# Mutating a nanobody against a Flavobacteriales Hsp90 ATPase activator homologue

The target is a Flavobacteriales protein containing an activator of Hsp90 ATPase homologue 1/2-like C-terminal domain.

Target sequence: MKQLEFETEINAAPEKVWETMWSAENYGKWTPGHRYEGNWETASEMRFFDKDNNGMYNRVETHIPNRELKMKHLGWIMAGELDPQNWTDSEVTYFFEPTNSGTLLKIEINALDEFVDFYHGYIPKILANIKELAEN

Starting nanobody: QLQLQESGPGLVKPSETLSLTCTVSGGSLDSIPYLWSWIRQPPGKGLEWIGHIFLGTTRKYNPSLKNRVTISVDTSKNQFSLKLSSVTAADTAVYYCAREYVRTGKIDSRGQGTLVTVSS

Structure prediction before any mutation:
Amino acid sequence: MKQLEFETEINAAPEKVWETMWSAENYGKWTPGHRYEGNWETASEMRFFDKDNNGMYNRVETHIPNRELKMKHLGWIMAGELDPQNWTDSEVTYFFEPTNSGTLLKIEINALDEFVDFYHGYIPKILANIKELAEN
Amino acid sequence: QLQLQESGPGLVKPSETLSLTCTVSGGSLDSIPYLWSWIRQPPGKGLEWIGHIFLGTTRKYNPSLKNRVTISVDTSKNQFSLKLSSVTAADTAVYYCAREYVRTGKIDSRGQGTLVTVSS
């Protein structure tokens, strides 16, 4: 397990950044071809799919609208079917901190070792996409 | 439907680099939960795993080959490639690209294979 941290300054209010990331209308704009199912309620499951119906499903641990989202990774989705894993500490947390000019968006990941290189390549790209969409 | 197709030169000179490309259609190379692998079968022998790539970034190689193997990805073309340097006649084989299920290593799909002969 590795603790990873990423952040970006966004010239938009936390409410706008949150809506840009998590509304059903906008989710696929910063993650092209991806979609989700679920209602974001604490203790509920969220399912995240790529174009091939593969992906991951997570439990929502913390949901504070416009401020914080924390999810624990539970397992794979393989062609639409859930495949539970025995991961105990794999999780992601999104923080939306108000600033004088907008939002400091932070992503903290407690990552499985085999995902570390992926996150280092992936997360900066999605942060750039989110920033572009939220500011325009 | 997922399809994998190997391409590359069928004849390689000793000491040069073997280079193959796998073109994937009907699926995405960065799709969780799959591994994208190269395997080979030398004449009259069993299958030998060469290596794989996970999520377009994380690579593992057969320890007996690792000093000579590079696996790379071109996501814009949905292709992944094999380079095997300093080849000898022992590297003559049918080469396959494959998709494996990450949890079990079970091959889900495989290309038809391409013969690569190492000969002067």

The target site spans a helical region (Glu114, Phe115, Asp117, Phe118, Gly121, Tyr122), strand residues including Asp50, Met56, Trp76, Met78 and Asp83, and loop residues including Lys51, Asp52, Asn54 and Gln85.

Every structure and binding outcome here is computed, not measured. Numbering is sequential along each chain, without an antibody scheme. All mutations are in the nanobody, and each round starts from the baseline, the best design so far.

## Round 1: L55G

What does removing CDR2's Leu55 side chain do?

L55G leaves computed binding about level and is not kept. Neither version docks convincingly, so contacts offer no explanation.

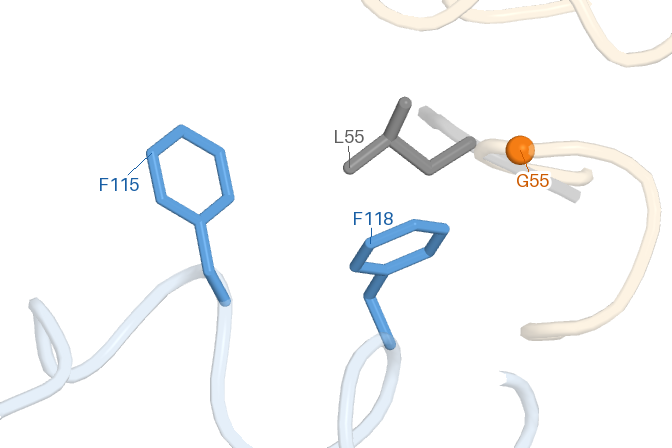
L55G with target Phe115 and Phe118, showing the old side chain in gray, the new in orange and target residues in blue. Throughout, dashed lines are the polar contacts of just the one model drawn; the text follows the consensus of the predictions, so the two can differ.

## Round 2: Y34L, F54Y

What if CDR1 loses a ring and CDR2 gains a hydroxyl?

Y34L with F54Y underperforms in silico and is dropped. Without a reliable pose, the cause is unknown.

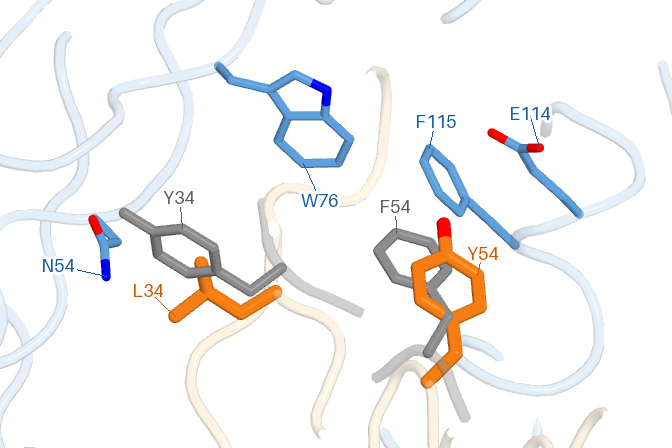
F54Y and Y34L with target Asn54, Trp76, Glu114 and Phe115.

## Round 3: I32V

Does one carbon fewer at CDR1 position 32 matter?

I32V makes little predicted difference, so isoleucine stays. The nanobody's placement remains uncertain.

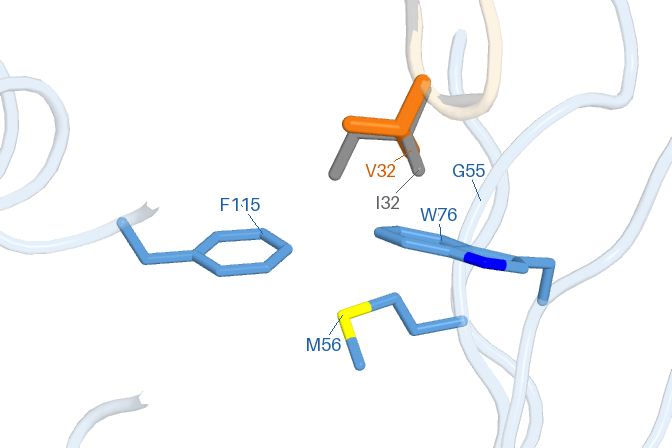
I32V with target Gly55, Met56, Trp76 and Phe115.

## Round 4: P33Q, Y101V

What follows from replacing CDR1's proline and CDR3's tyrosine?

P33Q with Y101V gives a predicted loss and is discarded. Proline's rigidity or tyrosine's ring may be missed, but no dependable pose supports either inference.

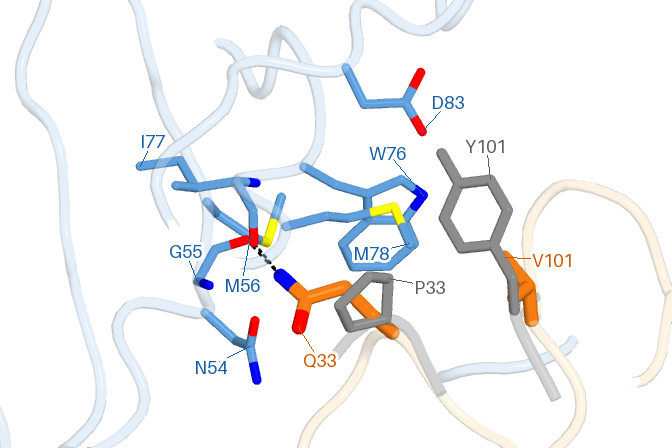
P33Q and Y101V with target Asn54, Trp76, Met78 and Asp83.

## Round 5: G26Q, S28G

How does CDR1 respond to losing one glycine and gaining another?

Computed binding goes down with G26Q and S28G, so the starting design stands. Docking is too uncertain to say why.

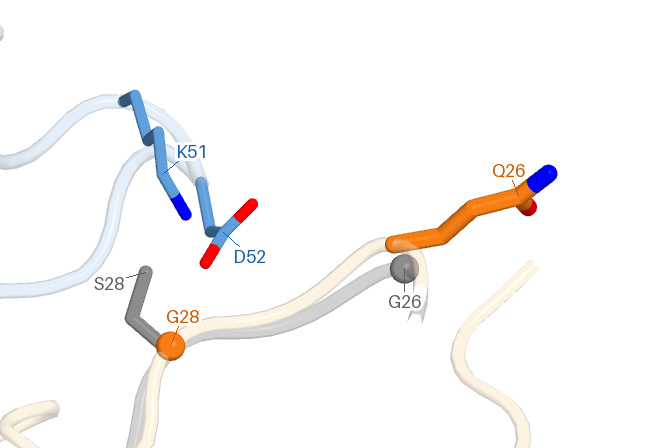
S28G and G26Q with target Lys51 and Asp52.

## Round 6: R103S

What if CDR3's long, charged arginine becomes serine?

R103S outperforms the start in silico and becomes the baseline. The nanobody now has a credible pose, with its Ser103 hydrogen-bonded to target Asp83. A short side chain may fit this spot more easily.

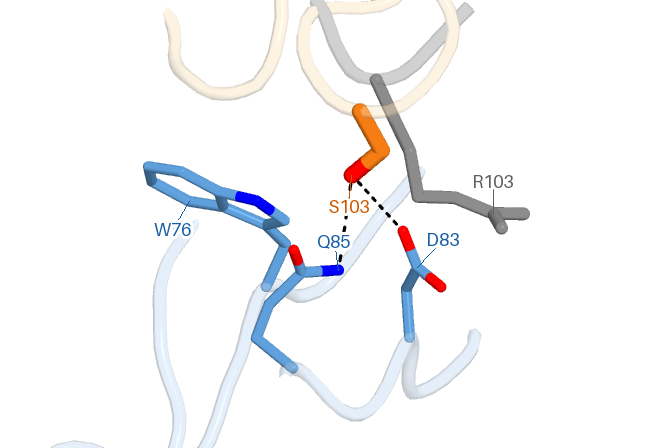
R103S with target Trp76, Asp83 and Gln85.

## Round 7: L55G, T57I

What comes of shifting CDR2's hydrophobic bulk from position 55 to 57?

L55G with T57I brings a large predicted gain, and both carry forward. Leu55 lay against target Phe115 and Phe118, whereas glycine only grazes Phe118. Thr57 met target Asp117, while isoleucine nestles against Phe118, Gly121 and Tyr122. Binder Phe54 also gains target Phe118, and binder Thr58 loses its hydrogen bond to the target's Glu114 backbone.

Isoleucine plausibly suits this aromatic patch, where the target's glycine leaves room. L55G alone was neutral, which points toward T57I, although that comparison used an earlier baseline.

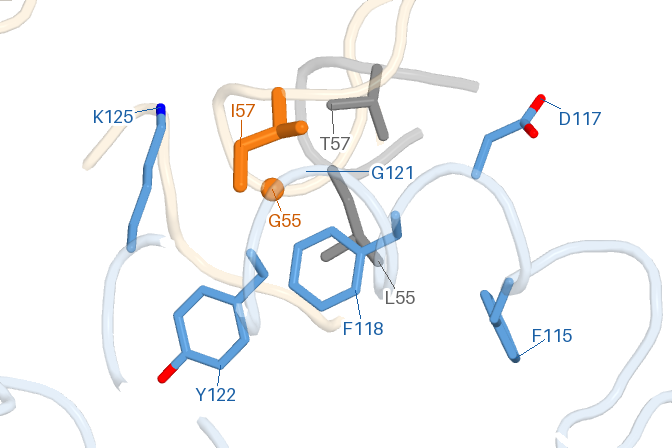
T57I and L55G with target Phe115, Asp117, Phe118, Gly121 and Tyr122.

## Round 8: Y34W, G55Q, T58A

How do two larger side chains and one smaller fare?

Y34W, G55Q and T58A make a far poorer predicted binder and are dropped. Trp34 keeps target Met78 but loses Asn54, and Gln55 meets target Phe118 more fully. Ala58 touches target Asp117 and Phe118 but lacks the hydroxyl that bonded to Phe118's backbone.

Binder Ile32 leaves target Met56 and Phe118. New CDR1 contacts, including a salt bridge from Asp30 to target Lys51, apparently cannot compensate. No single mutation can be blamed.

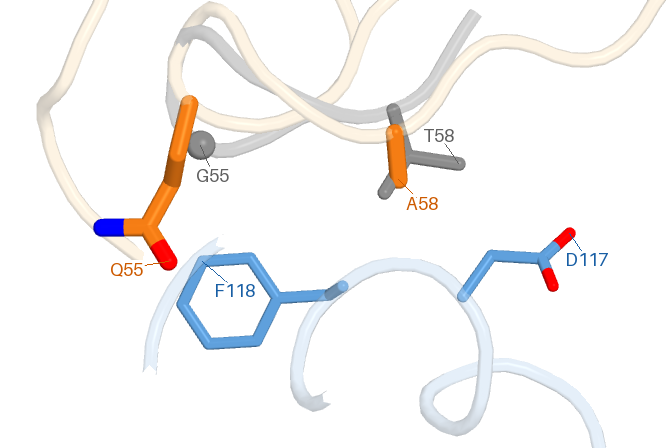
T58A and G55Q with target Asp117 and Phe118.

## Round 9: T58S, R59T

What does shrinking two polar CDR2 neighbours do?

Computed binding goes up with T58S and R59T, and both join the baseline. Thr58's hydrogen bond to the target's Phe118 backbone gives way to serine resting against Asp117 and Phe118. Binder position 59 has no consistent contact before or after, so the contacts leave the gain largely unexplained.

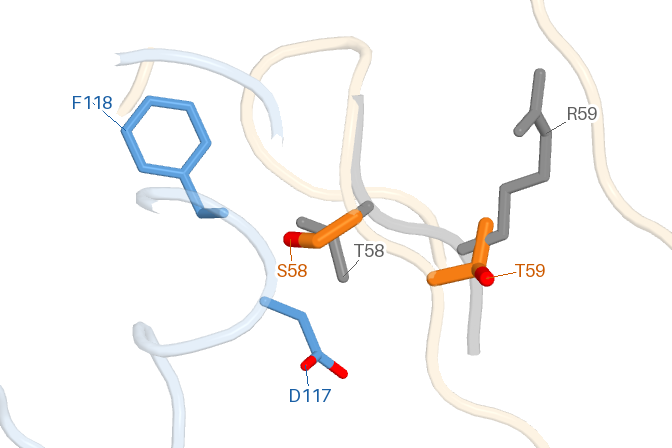
T58S and R59T with target Asp117 and Phe118.

## Round 10: G27D, V102I, S103F

What if CDR1 gains a charge while CDR3 grows more hydrophobic?

G27D, V102I and S103F produce a large predicted loss and are discarded. The pose changes: Phe103 meets target Trp76, Phe115 and Phe118, replacing serine's bond to Asp83. Val102 sat against target Trp76 and Phe115, but isoleucine only skims Phe115. Binder position 27 shifts its faint contact from target Asp52 to Lys51. The added CDR3 bulk may force this rearrangement.

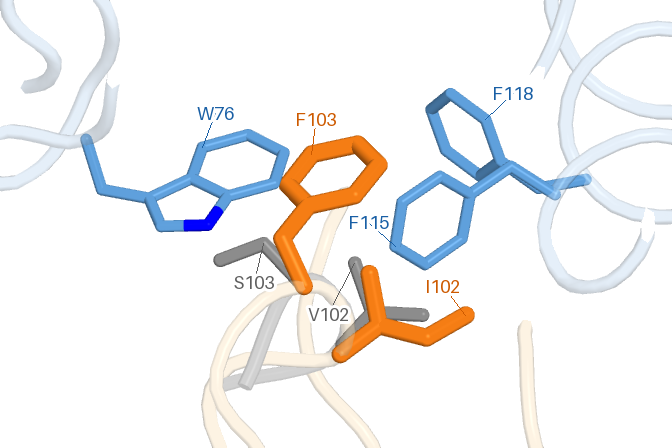
S103F and V102I with target Trp76, Phe115 and Phe118, the old binder overlaid on the new pose.

## Round 11: L35Y, F54Y, S103A

How do two new tyrosines and an alanine fare?

L35Y, F54Y and S103A yield a better predicted binder, the new baseline. Tyr35 brushes target Glu114 and Phe115, where leucine had no regular partner. Tyr54 keeps phenylalanine's contacts with target Phe115 and Phe118. Ala103 gives up the bond to target Asp83 and lightly touches Trp76 and Gln85.

Binder Pro33, Tyr34 and Tyr101 gain target Gly55, Asn54 and Trp76 respectively, while binder Ile32 and Val102 lose contacts with the helical region. This resettling may explain the gain, though no mutation is isolated.

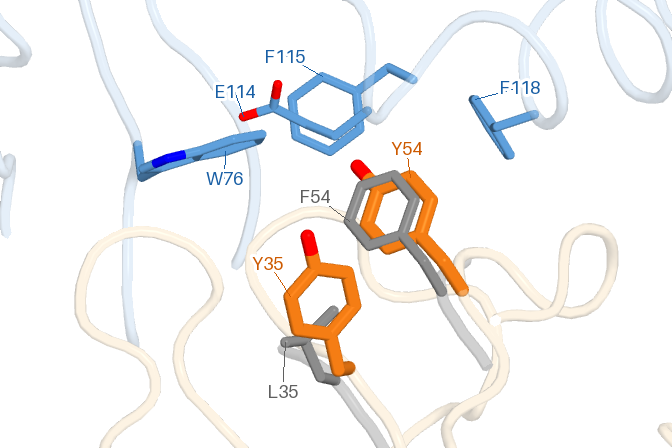
F54Y and L35Y with target Trp76, Glu114, Phe115 and Phe118.

## Round 12: Y34L, Y35L

What happens when both CDR1 tyrosines become leucine?

Y34L with Y35L roughly ties in silico, leaving the baseline unchanged. Leu34 retains target Met78 but not Asn54, Leu35 loses tyrosine's glancing contacts, and binder Val102 regains target Phe115. Neither ring seems essential.

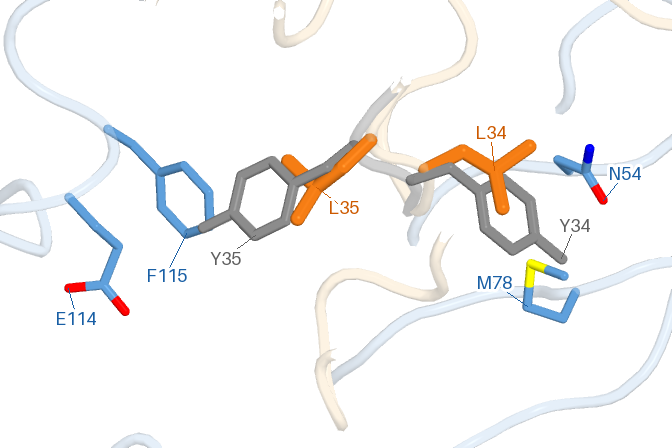
Y34L and Y35L with target Asn54, Met78, Glu114 and Phe115.

## Round 13: P33L, I57M, S58R

What do more flexible side chains do in CDR1 and CDR2?

Computed binding goes down sharply with P33L, I57M and S58R, and none is kept. No trustworthy pose remains. Previously, Pro33 fitted against target Asn54, Gly55, Trp76 and Met78, while binder Ile57 and Ser58 held the helical region. Disturbing both patches together may be too much.

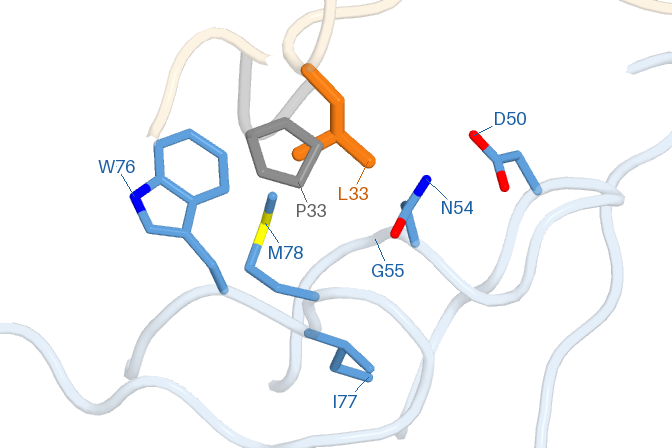
P33L with target Asn54, Gly55, Trp76 and Met78.

## Round 14: Y54F, A103R

What if binder positions 54 and 103 regain their starting residues?

Y54F with A103R underperforms in silico and is dropped. Phe54 still contacts target Phe115 and Phe118. Arg103, replacing alanine's light touch, meets target Gln85 and forms a salt bridge with Asp83, and binder Tyr35 hydrogen-bonds to target Glu114. However, binder Pro33 and Tyr34 lose target Gly55 and Asn54 respectively, which may outweigh those attractive additions.

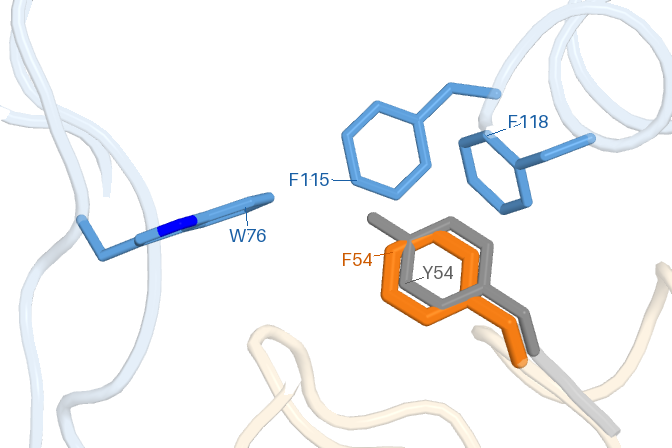
Y54F with target Trp76, Phe115 and Phe118.

## Round 15: Y34F, V102P

What comes of removing a CDR1 hydroxyl and putting proline in CDR3?

Y34F with V102P is a poorer predicted binder, so the baseline stands. Phe34 preserves contact with target Asn54 and Met78, but Pro102 loses valine's hold on target Trp76. Binder Ser31 also stops hydrogen-bonding to target Asn54. Either loss could contribute.

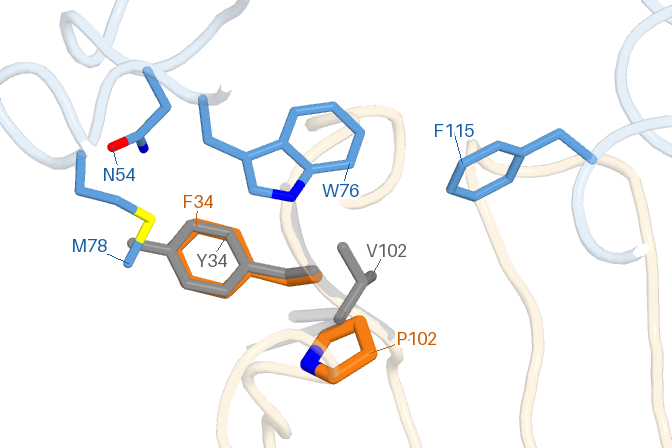
Y34F and V102P with target Asn54, Trp76, Met78 and Phe115.

## Round 16: Y34L, Y54W, I57F

How do larger aromatics in CDR2 combine with leucine in CDR1?

Y34L, Y54W and I57F give a predicted loss and are set aside. Trp54 and Phe57 keep their predecessors' partners, and Leu34 loses target Asn54. Binder Ile32 gains target Phe118, but binder Ser58 leaves target Asp117 and Phe118. Since Y34L was tolerated alongside Y35L, crowding in CDR2 seems the likelier cause.

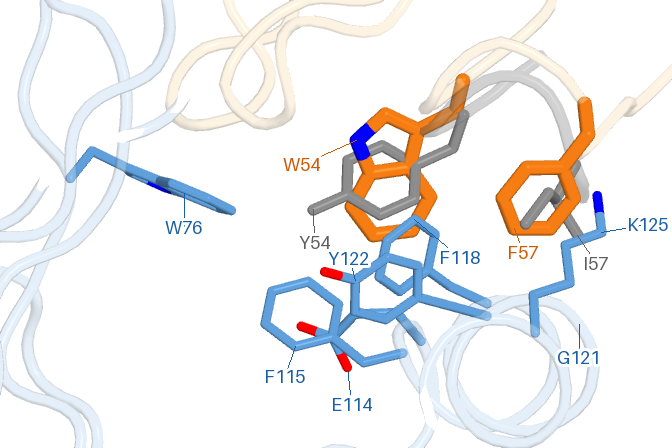
I57F and Y54W with target Phe115, Phe118, Gly121 and Tyr122.

## Round 17: I57S, S58V, Y101F

What if binder position 57 gains a hydroxyl while 58 and 101 lose theirs?

I57S, S58V and Y101F underperform heavily in silico and are discarded. The nanobody no longer docks reliably. Serine offers little of the nonpolar surface that Ile57 laid against target Phe118 and Tyr122, Val58 adds bulk where serine met target Asp117, and Phe101 lacks the hydroxyl for bonding to target Asp83 and Gln85. Any of these could matter.

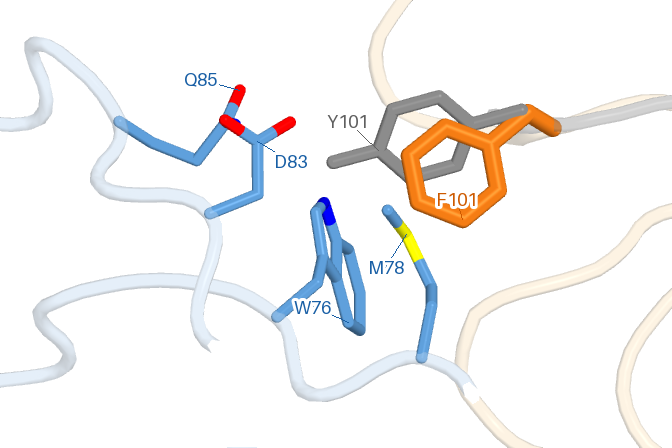
Y101F with target Trp76, Met78, Asp83 and Gln85, the variant overlaid on the earlier pose.

## Round 18: D30S, Y34L, Y35L

Does removing a CDR1 charge alter how the two leucines fare?

D30S, Y34L and Y35L leave computed binding about unchanged and are not adopted. The leucines shift contacts as in round 12, and neither residue at binder position 30 consistently reaches the target. Binder Ser28 loses a hydrogen bond to target Asp52 at no evident cost.

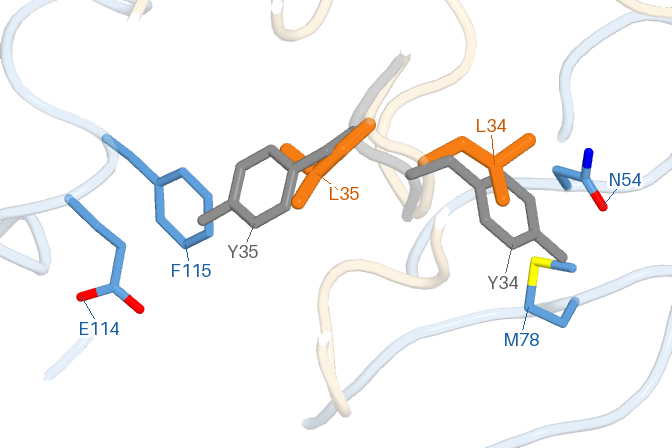
Y34L and Y35L with target Asn54, Met78, Glu114 and Phe115.

## What the target wants from a binder

The best design comes from round 11 and is a far better predicted binder than the start, with a confidently modelled interface. It carries L35Y, F54Y, L55G, T57I, T58S, R59T and R103A.

Final nanobody: QLQLQESGPGLVKPSETLSLTCTVSGGSLDSIPYYWSWIRQPPGKGLEWIGHIYGGISTKYNPSLKNRVTISVDTSKNQFSLKLSSVTAADTAVYYCAREYVATGKIDSRGQGTLVTVSS

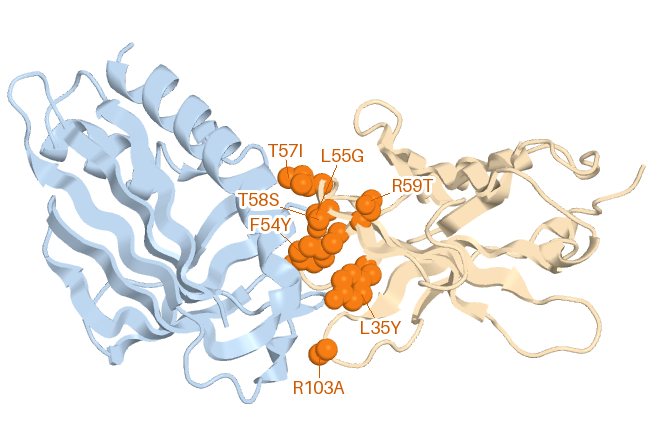
The final complex, with the target pale blue, the binder pale orange and side chains that differ from the start as orange spheres.

The predictions favor covering two hydrophobic patches, though most evidence comes from combined mutations. Against target Phe115, Phe118 and Tyr122, they favor a CDR2 with tyrosine at 54, branched, nonpolar isoleucine at 57 and small serine at 58.

Around target Trp76 and Met78, they favor the binder's compact, nonpolar Ile32, Pro33 and Val102, plus Tyr101, which also hydrogen-bonds to target Asp83 and Gln85. Binder position 34 appears to accept tyrosine or leucine, while 103 does best small. Binder Ser28 and Ser31 supply hydrogen bonds to the target's polar stretch from Asp50 to Asn54.

The predictions disfavor combinations that enlarge binder positions 57, 58 or 103, make 57 small and polar, or replace Pro33, Tyr101 or Val102. They also weigh against trading established packing for a new salt bridge.